# Fitting a helical minibinder to UPF0335 protein EOE18_09500

The surface that the binder covered on its target, UPF0335 protein EOE18_09500, was almost entirely helical and had two chemical characters. One part was rich in lysine and arginine, while the other displayed aliphatic side chains around a tyrosine. The 68-residue minibinder lay across both, using two helices and the loop between them. All structures and binding outcomes described here were computed rather than measured.

Target sequence: MAEMAADERLRLLIERIERLEEEKKGISDDIKDVYNEAKATGYDPKAMKAVVRIRKMKPDDRKEMEAILEVYKNALGID

Starting binder: SSPGSSSSSSRRRRKRRILAELAAKIRHYERRMDEIDDSDDYNEEEADEVFEESMKVARLFVRVYLSP

A model of the two together, with the target as the first chain:
């Protein structure tokens, strides 16, 4: 009983991960479908992806990125 | 050949070499991001991972650039 409970716990955890990975795959496919619809409508999916990325950033992380970019431009001689 | 100047010159050369390697990595991640964003099989998780990795490299570049 105790040995079977430990083996069952591991199996149940693996099965939960597998189910969640399947759900994640489905959501990923839905996102791809939205970008395909946007493209068919006349929008630019590449620009949309960049906007989504930027909007996920917390204000502090966005400020850090701006500071990093400024140093990087200066180091490489980009005005 | 001057033995007295090699440590300072060596350090600057090494710093320059490291910065060049990091800059090359940043350009690599920029190309990778373009490929992912243009893919018919777009994967937003892959895009996020590449973006986060590029930010780690950019932070390291800044640390090395500003170091004495």
């Amino acid at each position: 009983m105790a040995e079977m409970a430990a083996d069952e716990r591991l199996r149940l955890l693996i099965e939960r991960i597998e189910r969640l990975e399947e759900e994640k795959k489905g959501i990923s496919d839905d996102i791809k479908d939205v970008y395909n619809e946007a493209k068919a409508t006349g929008y630019d999916p590449k620009a949309m992806k960049a906007v989504v990325r930027i909007r996920k950033m917390k204000p502090d992380d966005r400020k850090e990125m701006e500071a990093i970019l400024e140093v990087y431009k200066n180091a490489l001689g980009i005005d | 050949s001057s033995p007295g100047s090699s440590s300072s010159s060596s350090r600057r050369r090494r710093k320059r070499r490291i910065l060049a390697e990091l800059a090359a990595k940043i350009r690599h991640y920029e190309r990778r991001m373009d490929e992912i964003d243009d893919s018919d099989d777009y994967n937003e998780e892959e895009a996020d991972e590449v973006f986060e990795e590029s930010m780690k490299v950019a932070r390291l570049f800044v640390r090395v650039y500003l170091s004495p």

Each mutant was made from, and compared with, the best design up to that point, called the parent.

## The two helices and their partners

Predicted binding strength for I26F+D37Y was about level with the parent, which was retained. Phenylalanine lay against target Tyr72 as isoleucine had. Binder Tyr37 kept a backbone hydrogen bond to target Lys49, added packing against Lys46 and replaced the salt bridge to Arg53 with a hydrogen bond. Binder Asp48 now paired with that arginine, so gains and losses may have cancelled.

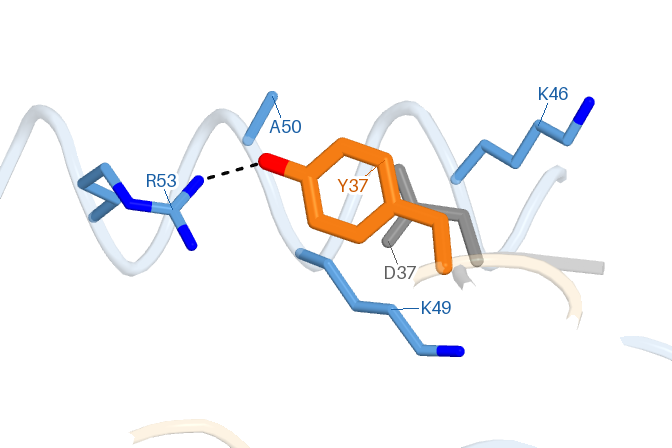
D37Y is shown with the old side chain in gray, the new one in orange, and target Lys46, Lys49, Ala50 and Arg53 in blue. Throughout, dashed lines are the polar contacts of just the one model drawn; the text follows the consensus of the predictions, so the two can differ.

The bottom line on F61W was essentially unchanged predicted binding, and it was set aside. On the binder's second helix, Phe61 had rested against target Tyr72 and Ala75. The larger tryptophan kept only the tyrosine contact, so its extra surface found no new partner.

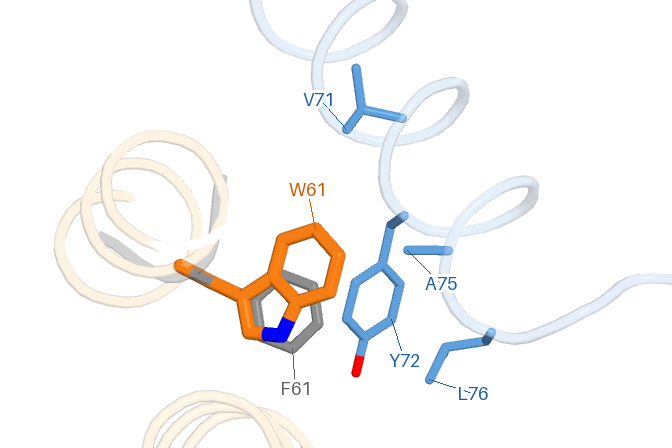
F61W is shown with target Val71, Tyr72, Ala75 and Leu76.

I26A+N43Q appeared to have little effect on modelled binding, leaving the parent in place. Alanine scarcely reached target Tyr72, and the loop glutamine only brushed target Ser28, where asparagine had made no steady contact. Close packing from binder position 26 thus seemed dispensable in this parent.

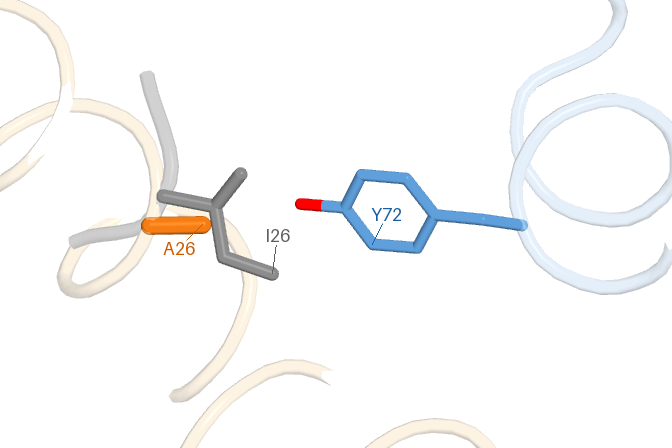
I26A is shown beside target Tyr72.

The A23M+D38W+F51E mutant was predicted to be a weaker binder than the parent and was discarded. Binder Trp38 traded a salt bridge with target Lys46 for packing against that lysine and Pro45. Binder Glu51 lost the phenyl ring's close fit against target Arg53 and Met57, while position 23 stayed marginal. Losing either the charge pair or the nonpolar cover could explain the decline.

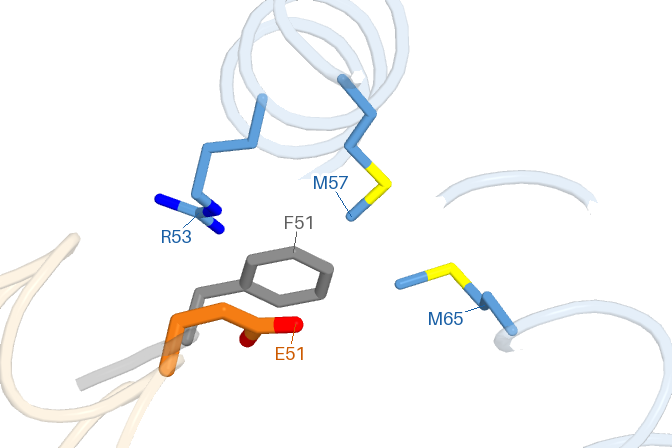
F51E is shown with target Arg53, Met57 and Met65.

## The nonpolar patch around target Tyr72

Against the parent, A58Y won on predicted affinity and was carried forward. Alanine had reached only target Ile68, whereas tyrosine spanned Ile68, Leu69 and Tyr72. As the sole mutation, it could be credited with the gain, probably because its ring buried hydrophobic surface that a methyl group left open.

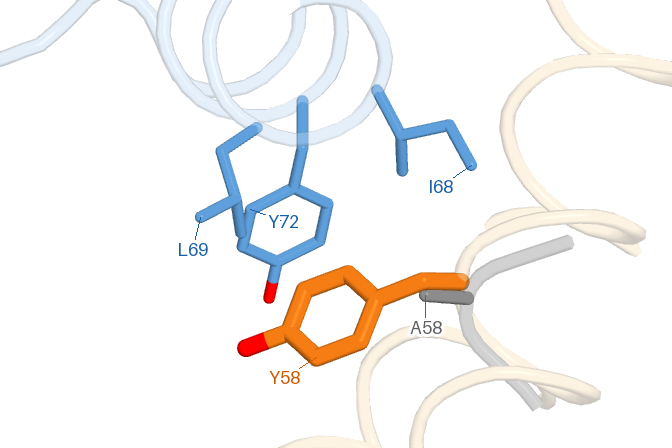
A58Y is shown with target Ile68, Leu69 and Tyr72.

Computed binding strength for I26V+M33Q was higher than for the parent, and both mutations were kept. Valine still met target Tyr72, and glutamine lay against target Arg53 as methionine had. Elsewhere, binder Phe61 gained contact with target Leu76, and binder Arg59 stopped packing against target Glu64. A polar amide may suit the arginine's surroundings, but the contacts offered no clear explanation.

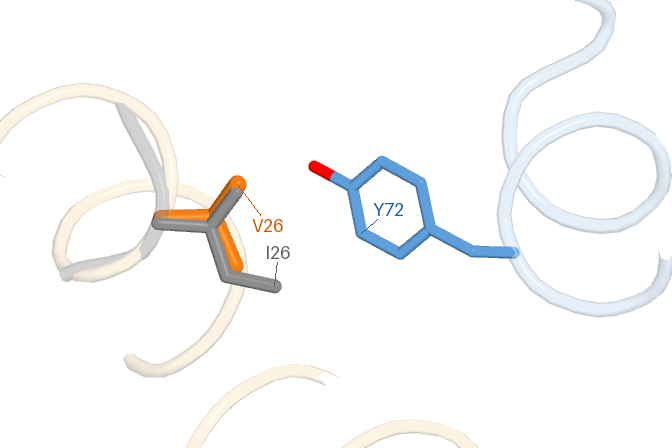
I26V is shown beside target Tyr72.

## The loop and its flanking helices

The verdict on Q33N+Y42I was much poorer predicted binding, and the parent stood. The shorter asparagine hardly reached target Arg53. In the binder's loop, Tyr42 had lain against target Lys32, Tyr35 and Lys49; isoleucine kept the first two but exchanged Lys49 for Ile31. A short, branched side chain may be unable to span this site, although either mutation could have been responsible.

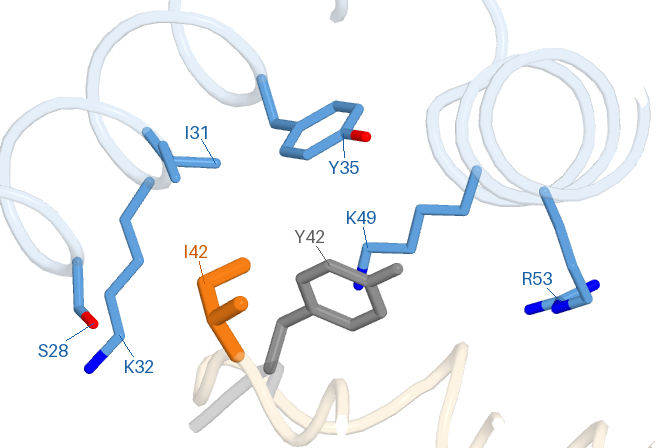
Y42I is shown with target Ser28, Ile31, Lys32, Tyr35, Lys49 and Arg53.

D34E+A47F appeared to impair modelled binding severely and was rejected. In the parent, binder Asp34 paired with target Lys46, and binder Ala47 grazed target Arg53. The mutant could not be placed reliably on the target, so its contacts were unknown. Crowding by phenylalanine was plausible, but the longer acid could not be excluded.

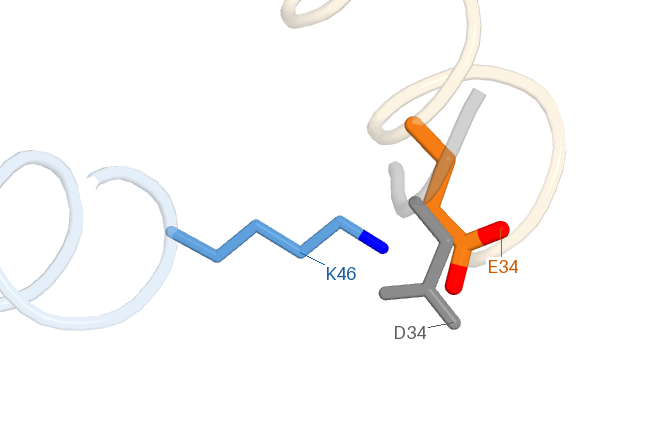
D34E is shown with target Lys46.

The D41S+F61Y mutant was expected to bind more weakly than the parent and was dropped. Serine gave up the loop's salt bridge to target Lys32. Binder Tyr61 stayed against target Tyr72 but lost Ala75 and Leu76. Its hydroxyl may have suited those nonpolar neighbours poorly, though the missing charge was an equally reasonable cause.

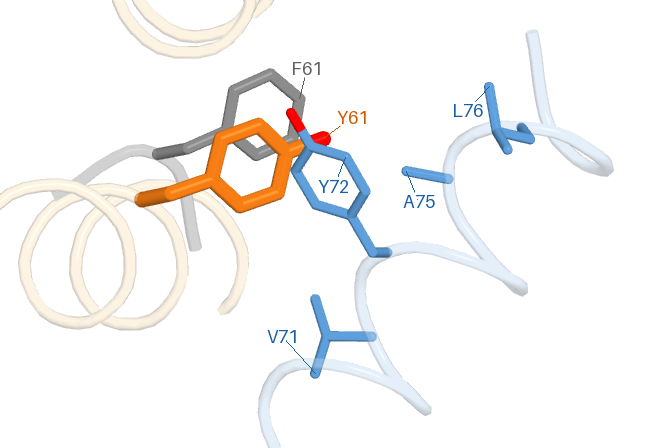
F61Y is shown with target Val71, Tyr72, Ala75 and Leu76.

Against the parent, D34S+A47G+S54L won on computed affinity and became the new parent. Serine replaced the salt bridge to target Lys46 with a hydrogen bond. Glycine, like alanine, only skimmed target Arg53, and binder position 54 had no steady partner before or after.

Around them, binder Tyr42 gained a hydrogen bond to target Arg53, and binder Asp37 and Glu44 settled against target Lys46 and Ser28, respectively. Some packing against target Met65 and Ile68 was lost. The benefit may have come from reseating the loop region, but no single mutation could claim it.

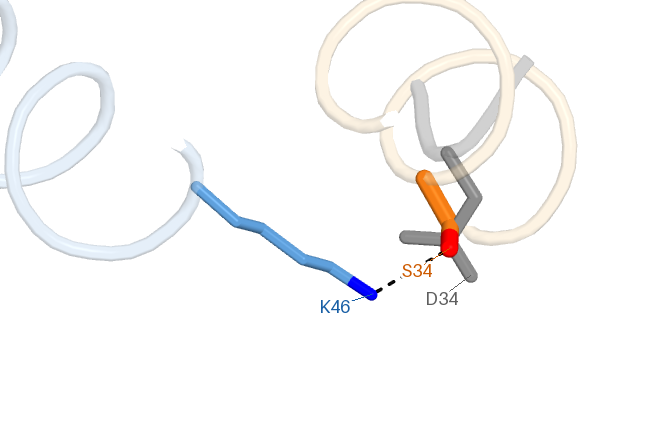
D34S is shown with target Lys46.

Predicted binding strength for D37L+G47A+Y58V was lower than for the parent, which was retained. Leucine preserved the backbone hydrogen bond to target Lys49 but could not form aspartate's salt bridge to Arg53, which the restored alanine only grazed. Valine kept target Tyr72 but lost Leu69. The cost plausibly came from lost charge pairing, shorter reach over the nonpolar patch, or both.

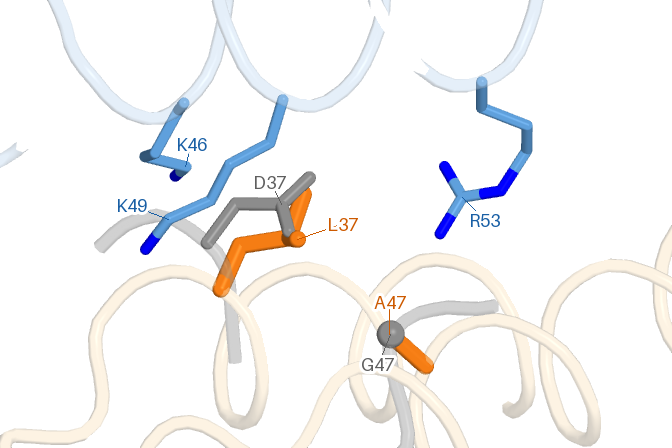
D37L and G47A are shown with target Lys46, Lys49 and Arg53.

## The middle of the interface and its outskirts

For M55A, the upshot was largely unaffected predicted binding, and the parent stayed. Binder Met55 had packed against target Met65, which alanine scarcely reached. That contact apparently contributed little, a reminder that touching the target does not make a side chain essential.

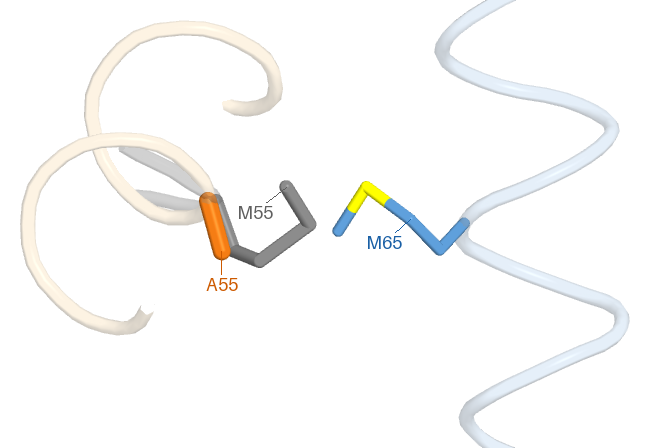
M55A is shown beside target Met65.

D37H+G47R appeared to weaken modelled binding greatly and was discarded. No trustworthy arrangement of the complex emerged. Histidine removed the acid that had paired with target Arg53, and arginine brought bulk and positive charge near the same residue. Since tyrosine had been tolerated at binder position 37, while both mutants with a large residue at 47 fared badly, suspicion fell mainly on position 47.

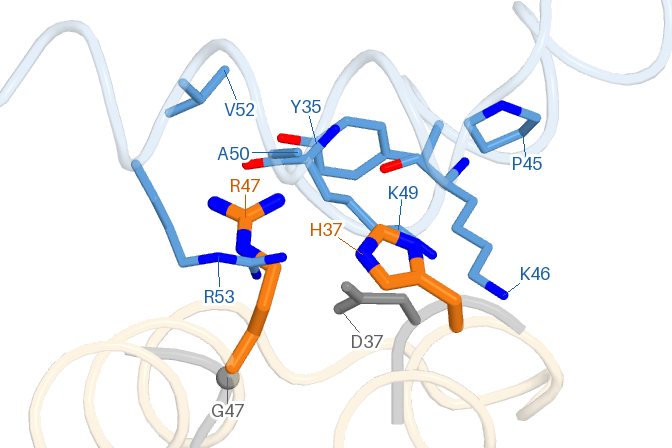
D37H+G47R is overlaid on the parent's pose, with target residues including Tyr35, Lys46, Lys49 and Arg53.

The G4L+S10A mutant was little different from the parent in predicted binding and was not adopted. Both positions lay near the binder's amino terminus and made no lasting target contact in either form, so the added nonpolar surface presumably had nothing to engage.

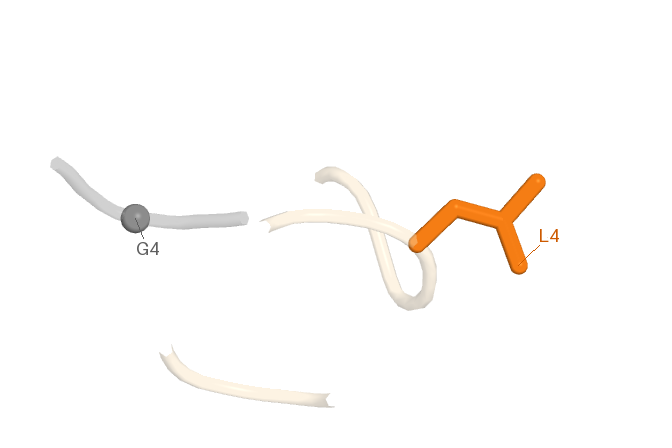
G4L is shown with the parent overlaid on the mutant's pose and no target residue near enough to draw.

Against the parent, S34Y+Y58D lost heavily on predicted affinity and was rejected. Binder Tyr34 packed against target Lys46 in place of serine's hydrogen bond. Binder Asp58 touched target Ile68 and hydrogen-bonded to Tyr72, but lost Leu69 and put a charge on a hydrophobic patch, where shedding water was probably costly. Binder Tyr42 also let go of target Lys49 and Arg53, so the disturbance extended to the loop.

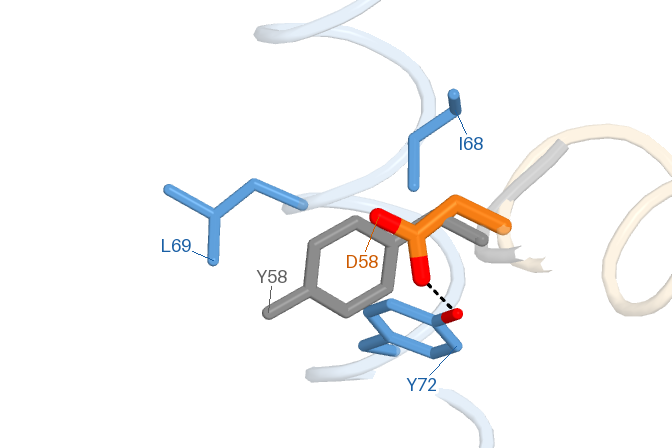
Y58D is shown with target Ile68, Leu69 and Tyr72.

Computed binding strength for E49A+V57A was higher than for the parent, and the pair was carried forward. Neither binder position had a steady target contact before or after, so the contacts did not explain the gain. Alanine favors helices and may have steadied the second helix.

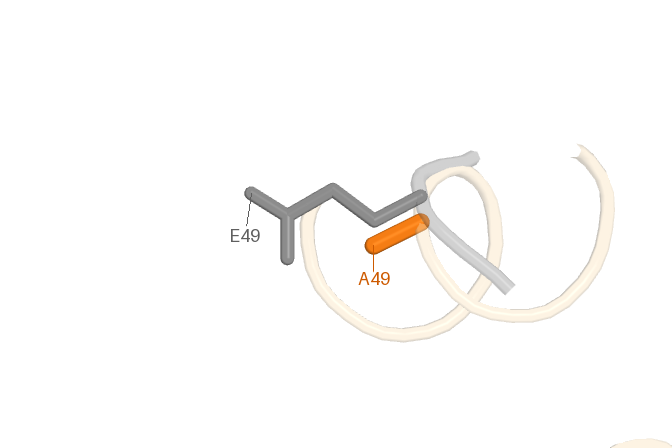
E49A is shown with no target residue close enough to draw.

The bottom line on A23S+E44D was far poorer predicted binding, so the parent was kept. Binder position 23 remained peripheral. Binder Glu44 had hydrogen-bonded to target Ser28 and packed against Ser28 and Ile31, whereas aspartate, one methylene shorter, held neither. Binder Tyr42 turned to those residues and left target Lys49 and Arg53. Because earlier mutants had shed some Glu44 contacts without penalty, this wider rearrangement may have mattered more.

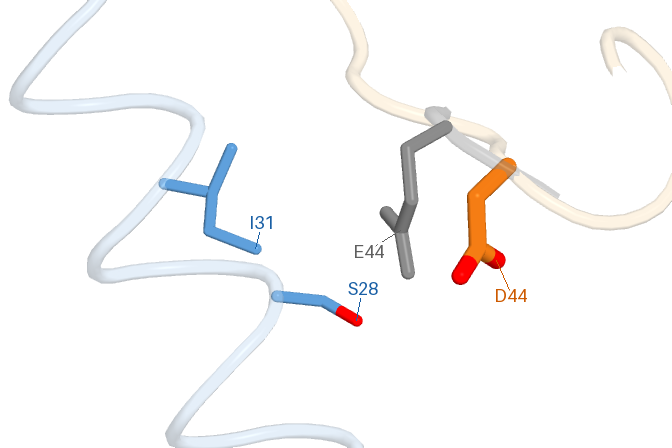
E44D is shown with target Ser28 and Ile31.

## The interface as a whole

The best design was the E49A+V57A mutant, which differed from the start by I26V+M33Q+D34S+A47G+E49A+S54L+V57A+A58Y. It was predicted to bind far better than the starting binder, and its interface was modelled with confidence.

Final binder: SSPGSSSSSSRRRRKRRILAELAAKVRHYERRQSEIDDSDDYNEEEGDAVFEELMKAYRLFVRVYLSP

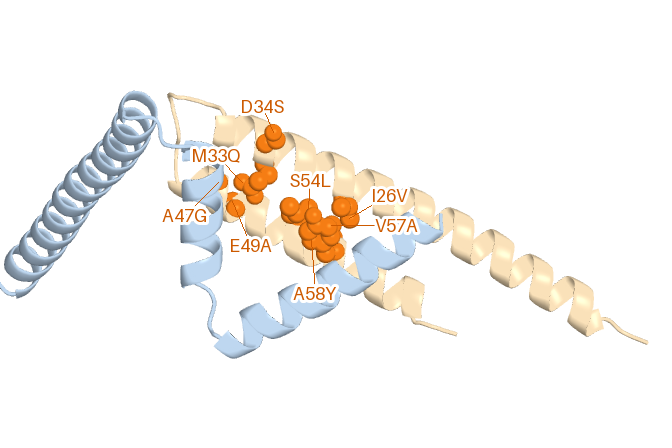
The final complex is shown with the target in pale blue, the binder in pale orange and the side chains that differ from the start as orange spheres.

On the target's nonpolar patch, the predictions favored broad hydrophobic cover from the second helix. The clearest evidence was for tyrosine at binder position 58, lying against target Leu69 and Tyr72. Binder Phe61, Val62, Tyr65 and Leu66 extended that cover, and Phe51 met target Arg53 and Met57. Binder positions 26 and 55 were more forgiving.

On the basic surface, the predictions favored an acidic binder face, with Asp37, Asp38, Asp40, Asp41, Glu45 and Asp48 forming salt bridges, though none was tested alone and serine sufficed at position 34. They also favored glutamate's reach at binder position 44 and tyrosine at 42, whose contact with target Lys49 vanished in several of the poorest mutants.

The features to avoid, inferred from mutants with combined changes, were bulk at binder position 47, a small or charged residue at 58, an acid at 51, and shorter side chains at 42 or 44.